The starting design was a 63-residue minibinder against a bacterial 2'-5' RNA ligase. Its first and third helices lay against the target, and its acidic N-terminal loop reached in among basic side chains. All structures and binding effects described here came from computation, not measurement.

Target sequence: MKELSLGETYNKTYVAIPITESPLFSWVQSINGNKKFYHITILFLGKIEEEMFPKIKEAMLSIPESGSFIPIIPEKLGFLGEKRGLFALKIKRTDELEKIRETLDKALPKNEWSNFNFLPHVTIKTAKRGEFSKHDRERLLEIYDRSKLLDPYKAETVGLYYRTEEGSTALLFKKKL

Starting design: MDELDDEDIEELLEFIRENGDPEVYELFRRQYEKSKGNPDLYFFFSIKIQEYALDLLFDKDFK

Predicted structure:
């Protein structure tokens, strides 16, 4: 858990469930050669003033613990573009996921991000645009179809994340589900 | 969902033009241009366009 620093600006914050393992994401990473933080965004928070962090932490701690894990069930794989390998994996809106979002919505003040619909998904894109071939796309669909025969990913944590100016992801606070 | 770069945004705009309402495409094009040079507005627009594109893509989950 990263300690908050006085004077640091946190402009691009969000609460998300990290996805650390998946045959689909593992294959995409193997062909791209990049490491990407895959996640399901629960709620965007945007710019965070330092005095808001205790409230956000308290809200996250109030999320009911499952005692085990929350299943992440893929529903659909769709392409957002054809030329640059931009995809989305739609995740089923289970009662467990809904409860996490609702808990945060009730506990935190409304702002411009509060009006976004809850549409759980994982965004996937290739590291090299224009190099994601039709064959690679067919392989991705095949791996997705096969992955539906496997047990769902078991989500164990939800985190408060921040996008740095360098483009990396930093974890500010982690809550066990 | 992360902030998109200009290439991602142009691809989503093309997706919206091909699959969505032409009036919405023109609105997003104008909003994109307004967002340039304003980092907070650019970030917000980057997420907003993804929400709309995802709704088009999955069409029955938008509420």
């Amino acid at each position: 858990m990263k300690e908050l620093s006085l004077g640091e600006t946190y402009n691009k914050t969000y609460v998300a469930i990290p996805i650390t393992e998946s045959p689909l994401f593992s294959w995409v990473q193997s062909i791209n050669g990049n490491k990407k933080f895959y996640h399901i965004t629960i709620l965007f928070l945007g710019k965070i003033e330092e005095e808001m962090f205790p409230k956000i932490k308290e809200a996250m701690l109030s999320i009911p613990e499952s005692g085990s894990f929350i299943p992440i069930i893929p529903e659909k794989l769709g392409f957002l573009g054809e030329k640059r390998g931009l995809f989305a994996l739609k995740i089923k809106r289970t009662d467990e996921l809904e409860k996490i979002r609702e808990t945060l919505d009730k506990a935190l003040p409304k702002n411009e991000w509060s009006n976004f619909n809850f549409l759980p998904h994982v965004t996937i894109k290739t590291a090299k645009r224009g190099e994601f071939s039709k064959h690679d796309r067919e392989r991705l669909l095949e791996i997705y179809d096969r992955s539906k025969l496997l047990d769902p990913y078991k989500a164990e944590t939800v985190g408060l994340y921040y996008r740095t100016e360098e483009g990396s992801t930093a974890l500010l606070f982690k809550k066990k589900l | 969902m992360d902030e998109l770069d200009d290439e991602d945004i142009e691809e989503l705009l093309e997706f919206i033009r091909e699959n969505g309402d032409p009036e919405v495409y023109e609105l997003f094009r104008r909003q994109y241009e307004k967002s340039k040079g304003n980092p907070d507005l650019y970030f917000f627009f980057s997420i907003k366009i993804q929400e709309y594109a995802l709704d088009l893509l999955f069409d029955k989950d938008f509420k």

Binder M1 sat by target H39, T41, F44 and H121, while D2, E3 and D5 formed salt bridges. Helix 1 offered acids to target R84, K125 and R129, and its L12 and F15 covered target L80. Helix 3 ran from the target's aromatic patch of F44, W113 and F116 to its K76, A88 and K90. Below, target residues are always labelled as such, and the parent is the best design at that point.

## Round 1: M1F/E3D

In the N-terminal loop, M1 made backbone hydrogen bonds to target H39 and T41, and E3 paired with target K12. The mutations were predicted to improve binding, and this design became the parent. F1 nestled against target Y14, H39, F44 and R163, with a backbone bond to target T123. D3 gained a backbone bond to target K125 and a salt bridge to target R163, although E11 lost its bridge to target R84. The ring may fill this partly aromatic pocket better, but neither mutation was tested alone.

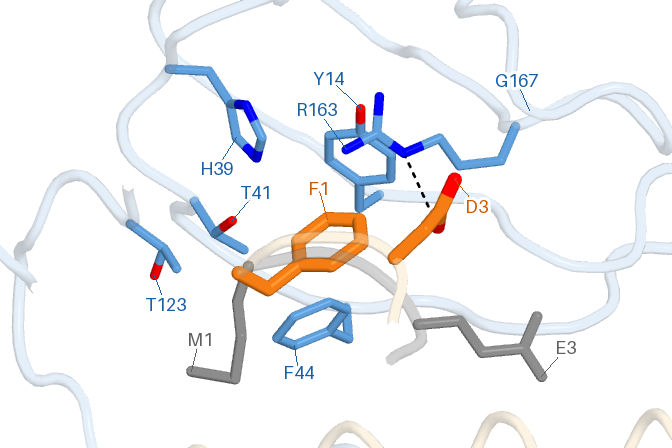
M1F/E3D near target Y14, H39, F44 and R163, with old side chains gray, new ones orange and target residues blue. Each close-up shows one of several predicted models, with close polar atoms joined by dashes; the text counts only contacts that most of the models share.

## Round 2: D8Q/F44Y

D8 in helix 1 bridged to target K125 and R129; F44 in helix 3 rested on target E112, W113 and F116. Predicted affinity decreased. Y44 kept those neighbours and added a hydrogen bond to the backbone of target E112, but Q8 only touched target R84, and F1 lost part of its hold. Losing the salt bridges probably outweighed any gain from the hydroxyl.

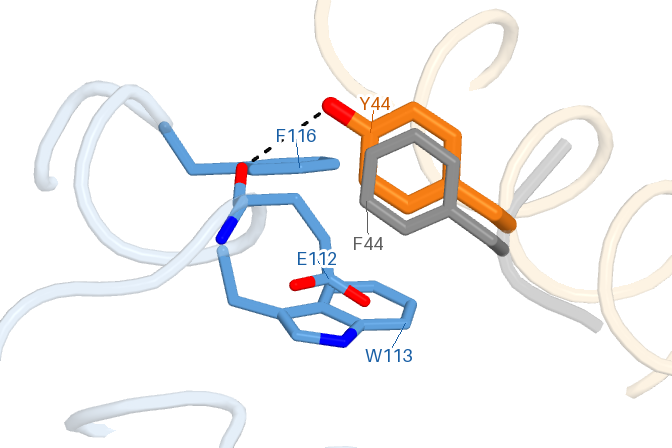
F44Y beside target E112, W113 and F116.

## Round 3: F43D/E51F

On helix 3, F43 contacted target K12 and W113, and E51 lay against target F116. The predicted effect was negative. D43 formed a salt bridge with target K12 but left target W113, while F51 reached target F44, F116 and H121. F1 lost target Y14, H39 and R163, suggesting that the new contacts came at the expense of the N-terminal pocket.

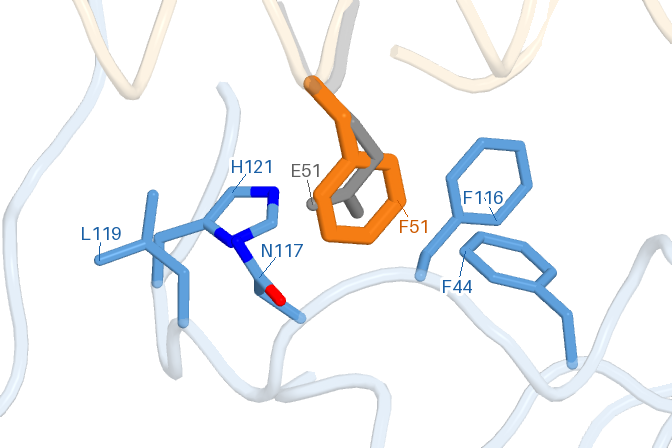
E51F among target F44, F116 and H121.

## Round 4: F1M/D8E/F44T

F1 filled the N-terminal pocket, D8 paired with target K125 and R129, and F44 covered the aromatic patch. Predicted affinity was lower than the parent's. M1 regained its original backbone bonds, E8 kept only target K125, and T44 touched only target W113, which F43 no longer reached. Reduced aromatic packing at both sites is a plausible cause.

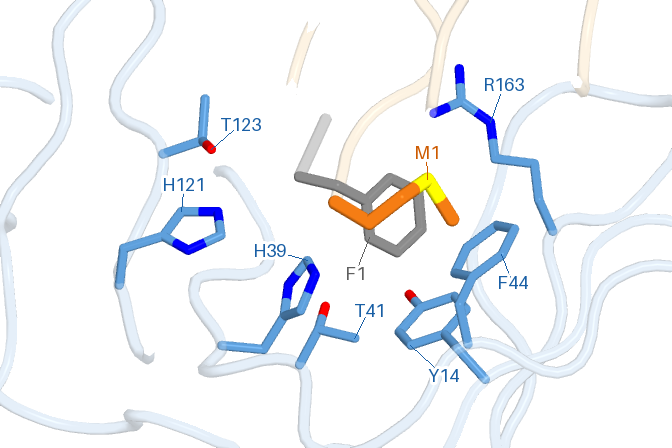
F1M near target Y14, H39, T41 and F44.

## Round 5: E11K/Q50T/K60M

E11 in helix 1 leaned on target R84, whereas Q50 in helix 3 and K60 in the C-terminal loop had no lasting partners. The combination was predicted to impair binding severely. No reliable bound arrangement emerged, so new contacts could not be read. Repulsion between K11 and the basic loop around target R84 is one possibility.

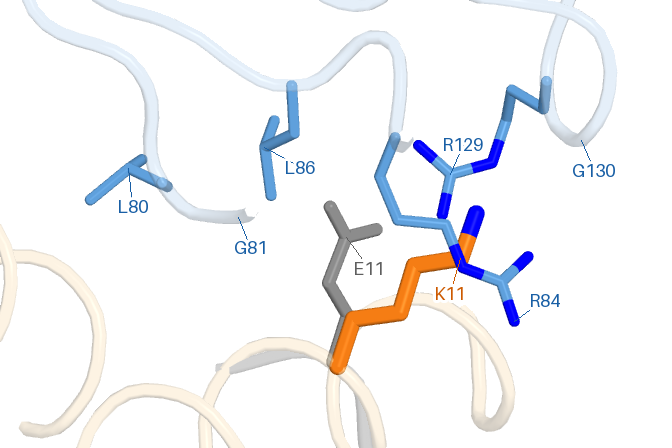
E11K, laid onto the parent's pose, near target G81, R84 and R129.

## Round 6: F1Y/L54D

F1 sat among target Y14, H39, F44 and R163, and L54 in helix 3 touched target L80 and H121. Predicted affinity decreased sharply, and the binder could not be placed with confidence. Burying an aspartate against a leucine would be costly because the charge must shed water, though the added hydroxyl at position 1 may also have mattered.

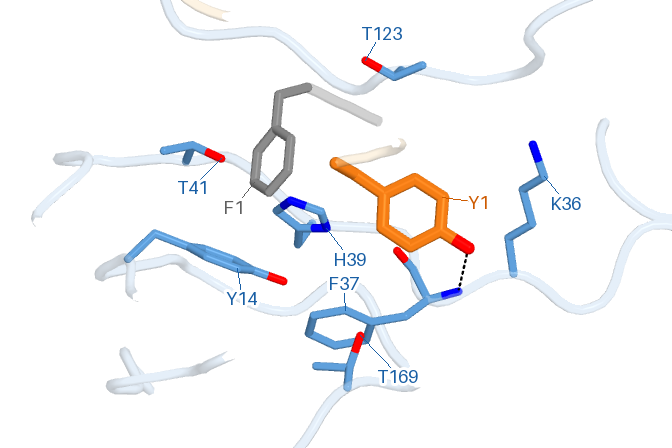
F1Y with target Y14, H39, T41 and T123.

## Round 7: E11L/L54Y

The parent's E11 contacted target R84, and its L54 met target L80 and H121. This pair was predicted to impair binding. L11 still touched target R84, while Y54 kept both neighbours, added target A88 and hydrogen-bonded to target T123. F1's backbone switched from target T123 to target H39 and T41, and K48 lost target F116. The larger ring may have unsettled nearby contacts.

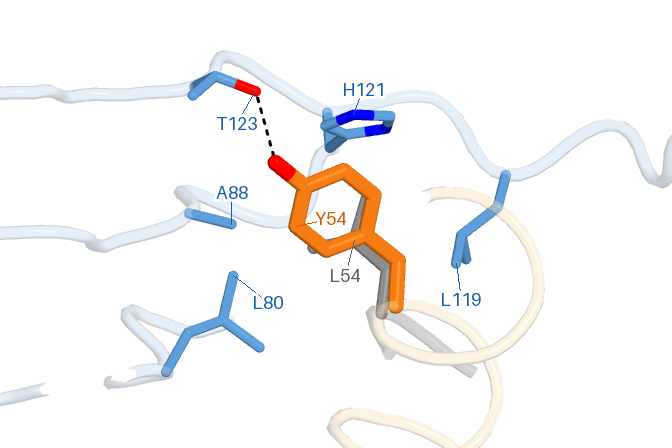
L54Y among target L80, A88, H121 and T123.

## Round 8: D2E/A53I/F58P

D2 bridged to target K36 and touched target T123 and K125. In helix 3, A53 grazed target L80, and F58 lay over target K76, G78, A88 and K90. The predicted effect was strongly negative, leaving no dependable model of the complex. Proline removes the ring and lacks the backbone NH that a helix uses, so it is a reasonable suspect, though it was not isolated.

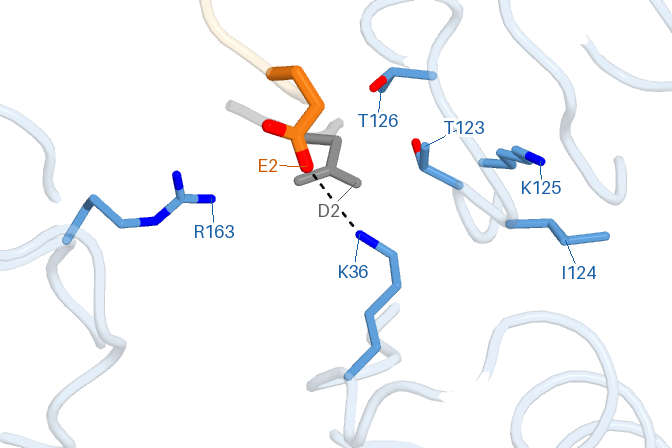
D2E near target K36, T123, K125 and R163.

## Round 9: D3W/Q50L/F58D

D3 engaged target K125 and R163, Q50 had no regular partner, and F58 covered the site around target A88. Predicted affinity was far lower, and the binder's position was uncertain. Trading a paired acid for bulky tryptophan while removing a packed ring may have weakened both ends of the interface.

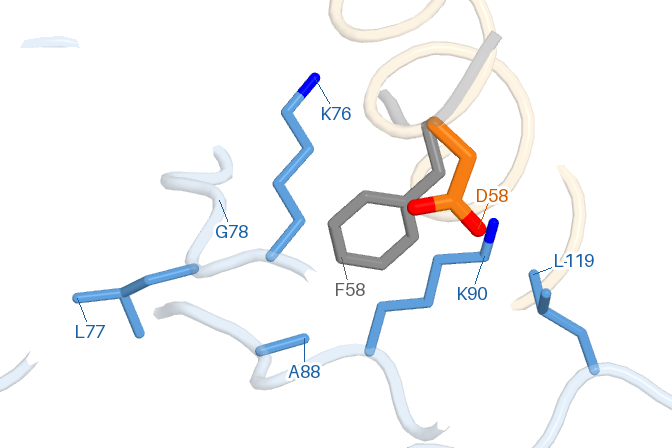
F58D, superimposed on the parent's pose, by target K76, A88 and K90.

## Round 10: I47S/L54Q

I47, in helix 3, fitted against target F44, W113 and F116, and L54 against target L80 and H121. Making both polar was predicted to impair binding greatly. S47 lost target F116; Q54 hydrogen-bonded to target H121 but lost target L80. D2's salt bridge to target K36 also disappeared. The new hydrogen bond apparently could not replace the nonpolar packing along this helix.

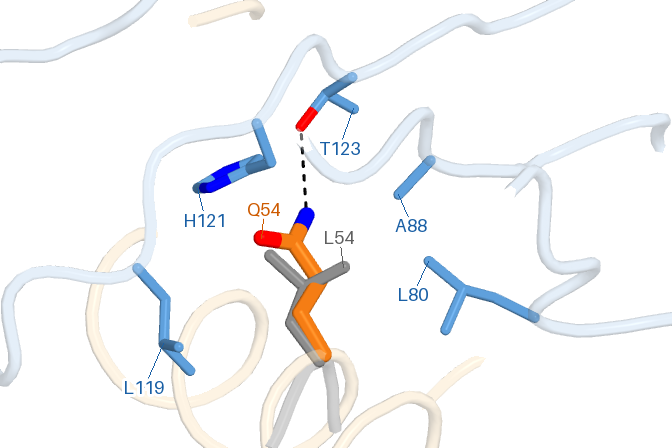
L54Q beside target L80, L119 and H121.

## Round 11: F1K/E11Q/F44M

F1 occupied its pocket, E11 touched target R84, and F44 spanned target E112, W113 and F116. Predicted affinity decreased. K1 made only a backbone bond to target K36, M44 missed target F116, and F43 lost target W113. Q11 gained hydrogen bonds to the backbone of target L80 and R84, seemingly too little to offset removing both rings.

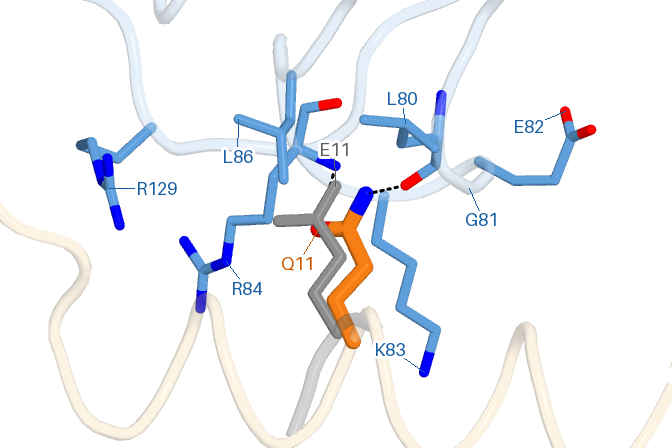
E11Q near target L80, G81 and R84.

## Round 12: L12V/K60G

L12 in helix 1 rested on target L80 and L86, while K60 made no persistent contact. Predicted affinity was essentially unchanged, and the parent was kept. The shorter V12 only brushed those leucines, and G60 remained unengaged. Close packing at position 12 therefore seemed dispensable, although small contact changes elsewhere may have compensated.

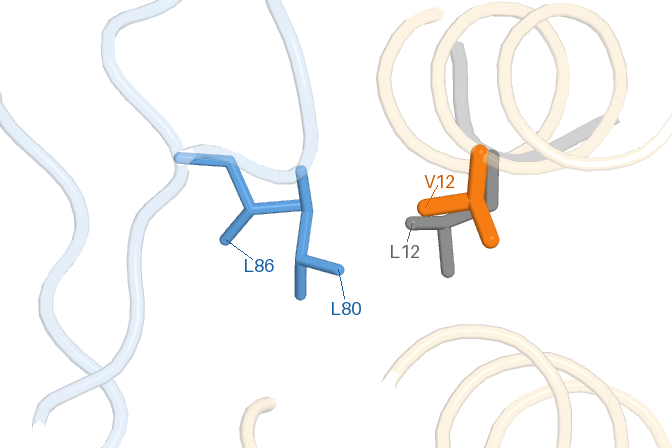
L12V facing target L80 and L86.

## Round 13: L4F/Q50E/D55E

Neither L4 in the N-terminal loop nor Q50 had a stable partner, and D55 in helix 3 only skimmed target N117 and L119. Predicted affinity increased, and all three mutations were carried forward in the new parent. F4 settled against target L86, T123 and K125, E50 hydrogen-bonded to target T123, and E55 to target N117. The likely benefit was engaging underused positions while preserving the existing anchors, but the individual contributions are unknown.

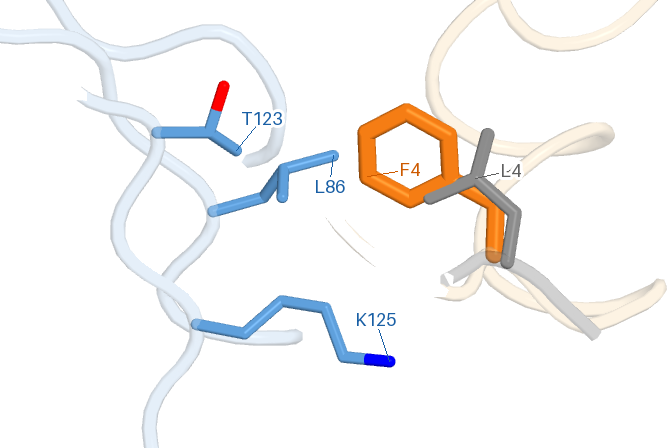
L4F with target L86, T123 and K125.

## Round 14: F44T/I47V

F44 and I47 both touched target W113 and F116 in the aromatic patch. The predicted effect of shrinking them was negative. Neither T44 nor V47 reached target F116, F43 lost target W113, and E55 lost its bond to target N117. Thinner coverage of the patch probably outweighed new polar contacts, including one from D40 to target N11.

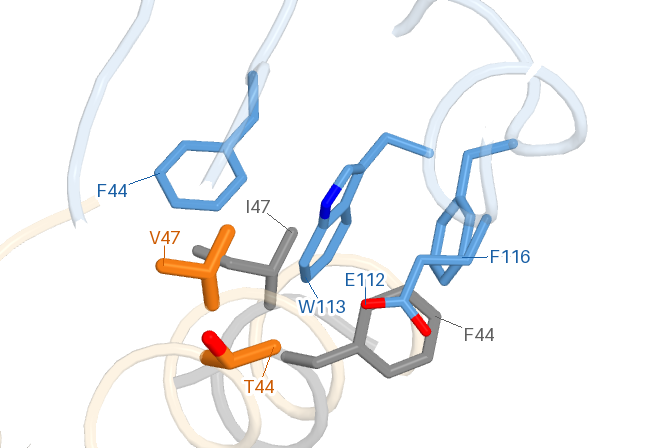
F44T/I47V against target F44, E112, W113 and F116.

## Round 15: L12V/F58E

L12 contacted target L80 and L86, and F58 spread across target K76, G78, A88 and K90. The predicted effect was about neutral, so the parent stayed. V12 again made only glancing contact. E58 formed a salt bridge with target K90, and L57 gained a backbone bond to target K76. These polar interactions may have substituted for the ring's packing at this lysine-flanked site.

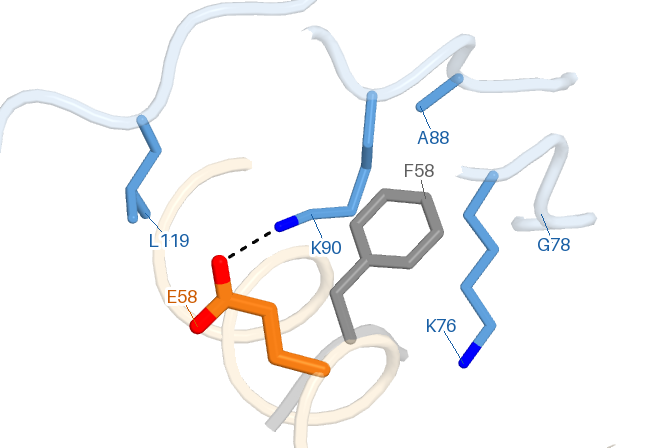
F58E near target K76, G78, A88 and K90.

## Round 16: D8S/E51K/E55R

D8 paired with target R84 and K125. E51 touched target F116 and L119, and both E51 and E55 hydrogen-bonded to target N117. Predicted affinity decreased steeply, with no trustworthy placement of the binder. Removing three acids and adding two bases probably spoiled the charge match with this largely basic surface.

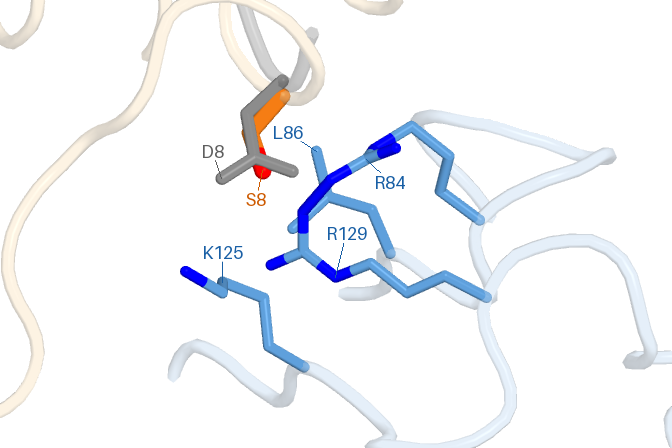
D8S, overlaid on the parent's pose, near target R84, K125 and R129.

## Round 17: D3E/E11K

D3 made a backbone bond to target K125. E11 lay along target G81, K83 and R84, hydrogen-bonding to the backbone of the latter two. Predicted affinity was much lower. The binder shifted: E3 paired with target K12, K11 lost the hydrogen bonds, and F1 lost target H39 and T123. As in round 5, lysine beside the target's basic loop is a likely cause, though again it was not the only change.

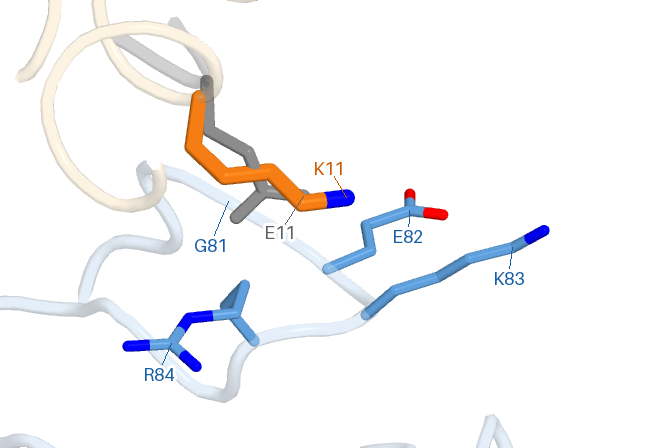
E11K alongside target G81, E82, K83 and R84.

## Round 18: F1M/I47V/F62D

F1 held the pocket and I47 the aromatic patch, while F62 in the C-terminal loop had no consistent contact. The mutations were predicted to impair binding. M1 touched target K12, Y14, F44 and R163, with backbone bonds to target H39 and T41. V47 kept its neighbours, D62 bridged to target K90, and E11 lost target K83. These contacts do not clearly explain the result.

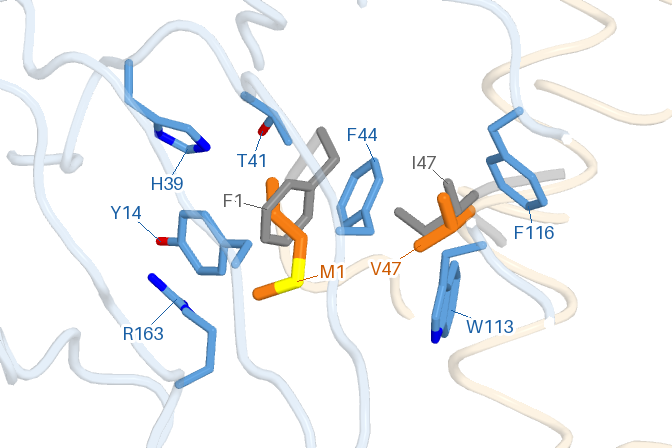
F1M/I47V with target Y14, H39, F44, W113 and F116.

## Round 19: F1M/F44E/F62D

F1 was seated in its pocket, F44 lay on target E112, W113 and F116, and F62 was unengaged. Predicted affinity was lower. M1 behaved as in round 18, and D62 found no partner, although D61 paired with target K76. E44 lost the ring's packing and sat close to target E112, while F43 lost target W113. Like-charge repulsion and an uncovered patch probably contributed.

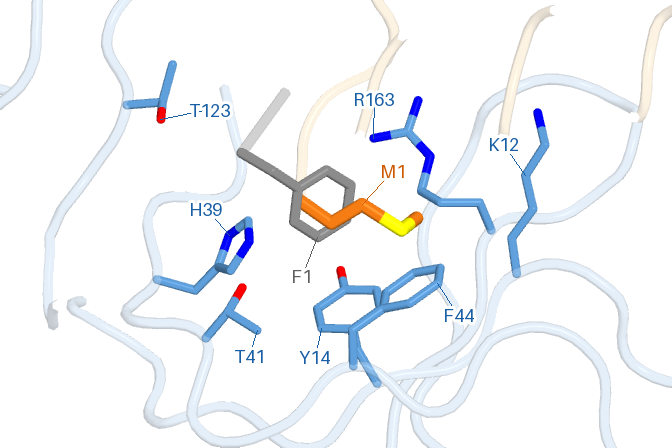
F1M among target K12, Y14, H39, F44 and R163.

## The resulting design

The best design overall came from round 13. It carried M1F/E3D/L4F/Q50E/D55E, with higher predicted affinity than the start and a confidently modelled interface.

Final design: FDDFDDEDIEELLEFIRENGDPEVYELFRRQYEKSKGNPDLYFFFSIKIEEYALELLFDKDFK

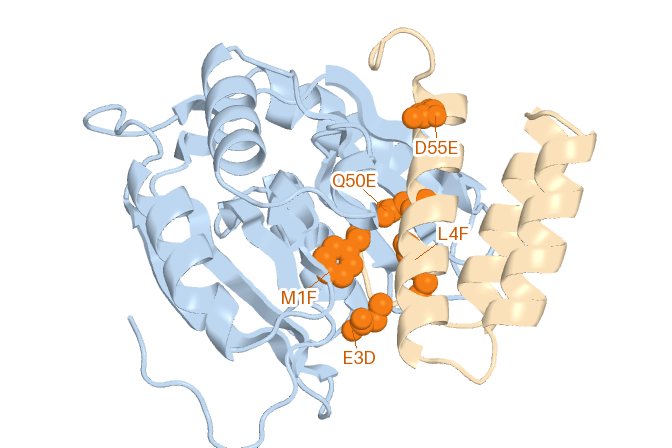
The whole final complex, with the target pale blue, the binder pale orange and side chains that differ from the start as orange spheres.

Because mutations always came in groups, the preferences of single positions remain inferences. At the N-terminus, the predictions favored phenylalanines set among acids: F1 in the pocket of target Y14, H39, F44 and R163, and F4 against target L86, T123 and K125. Acids at binder positions 2, 5, 7 and 8 matched target K36, R84, K125 and R129, while E11 held the backbone of target K83 and R84.

Along helix 3, the predictions favored large nonpolar side chains, with F43, F44 and I47 on the aromatic patch and L54 on target L80 and H121. Beside them, glutamates at 50, 51 and 55 supplied hydrogen bonds to target T123 and N117. There was more latitude elsewhere, as valine at 12, glutamate at 58 and glycine at 60 were tolerated.

The predictions disfavored designs that replaced F1, shrank or charged the residues on the aromatic patch, or put a polar or bulkier residue at 54. Designs with proline at 58, or with bases in place of the acids at 11, 51 and 55, were among those predicted to bind most poorly.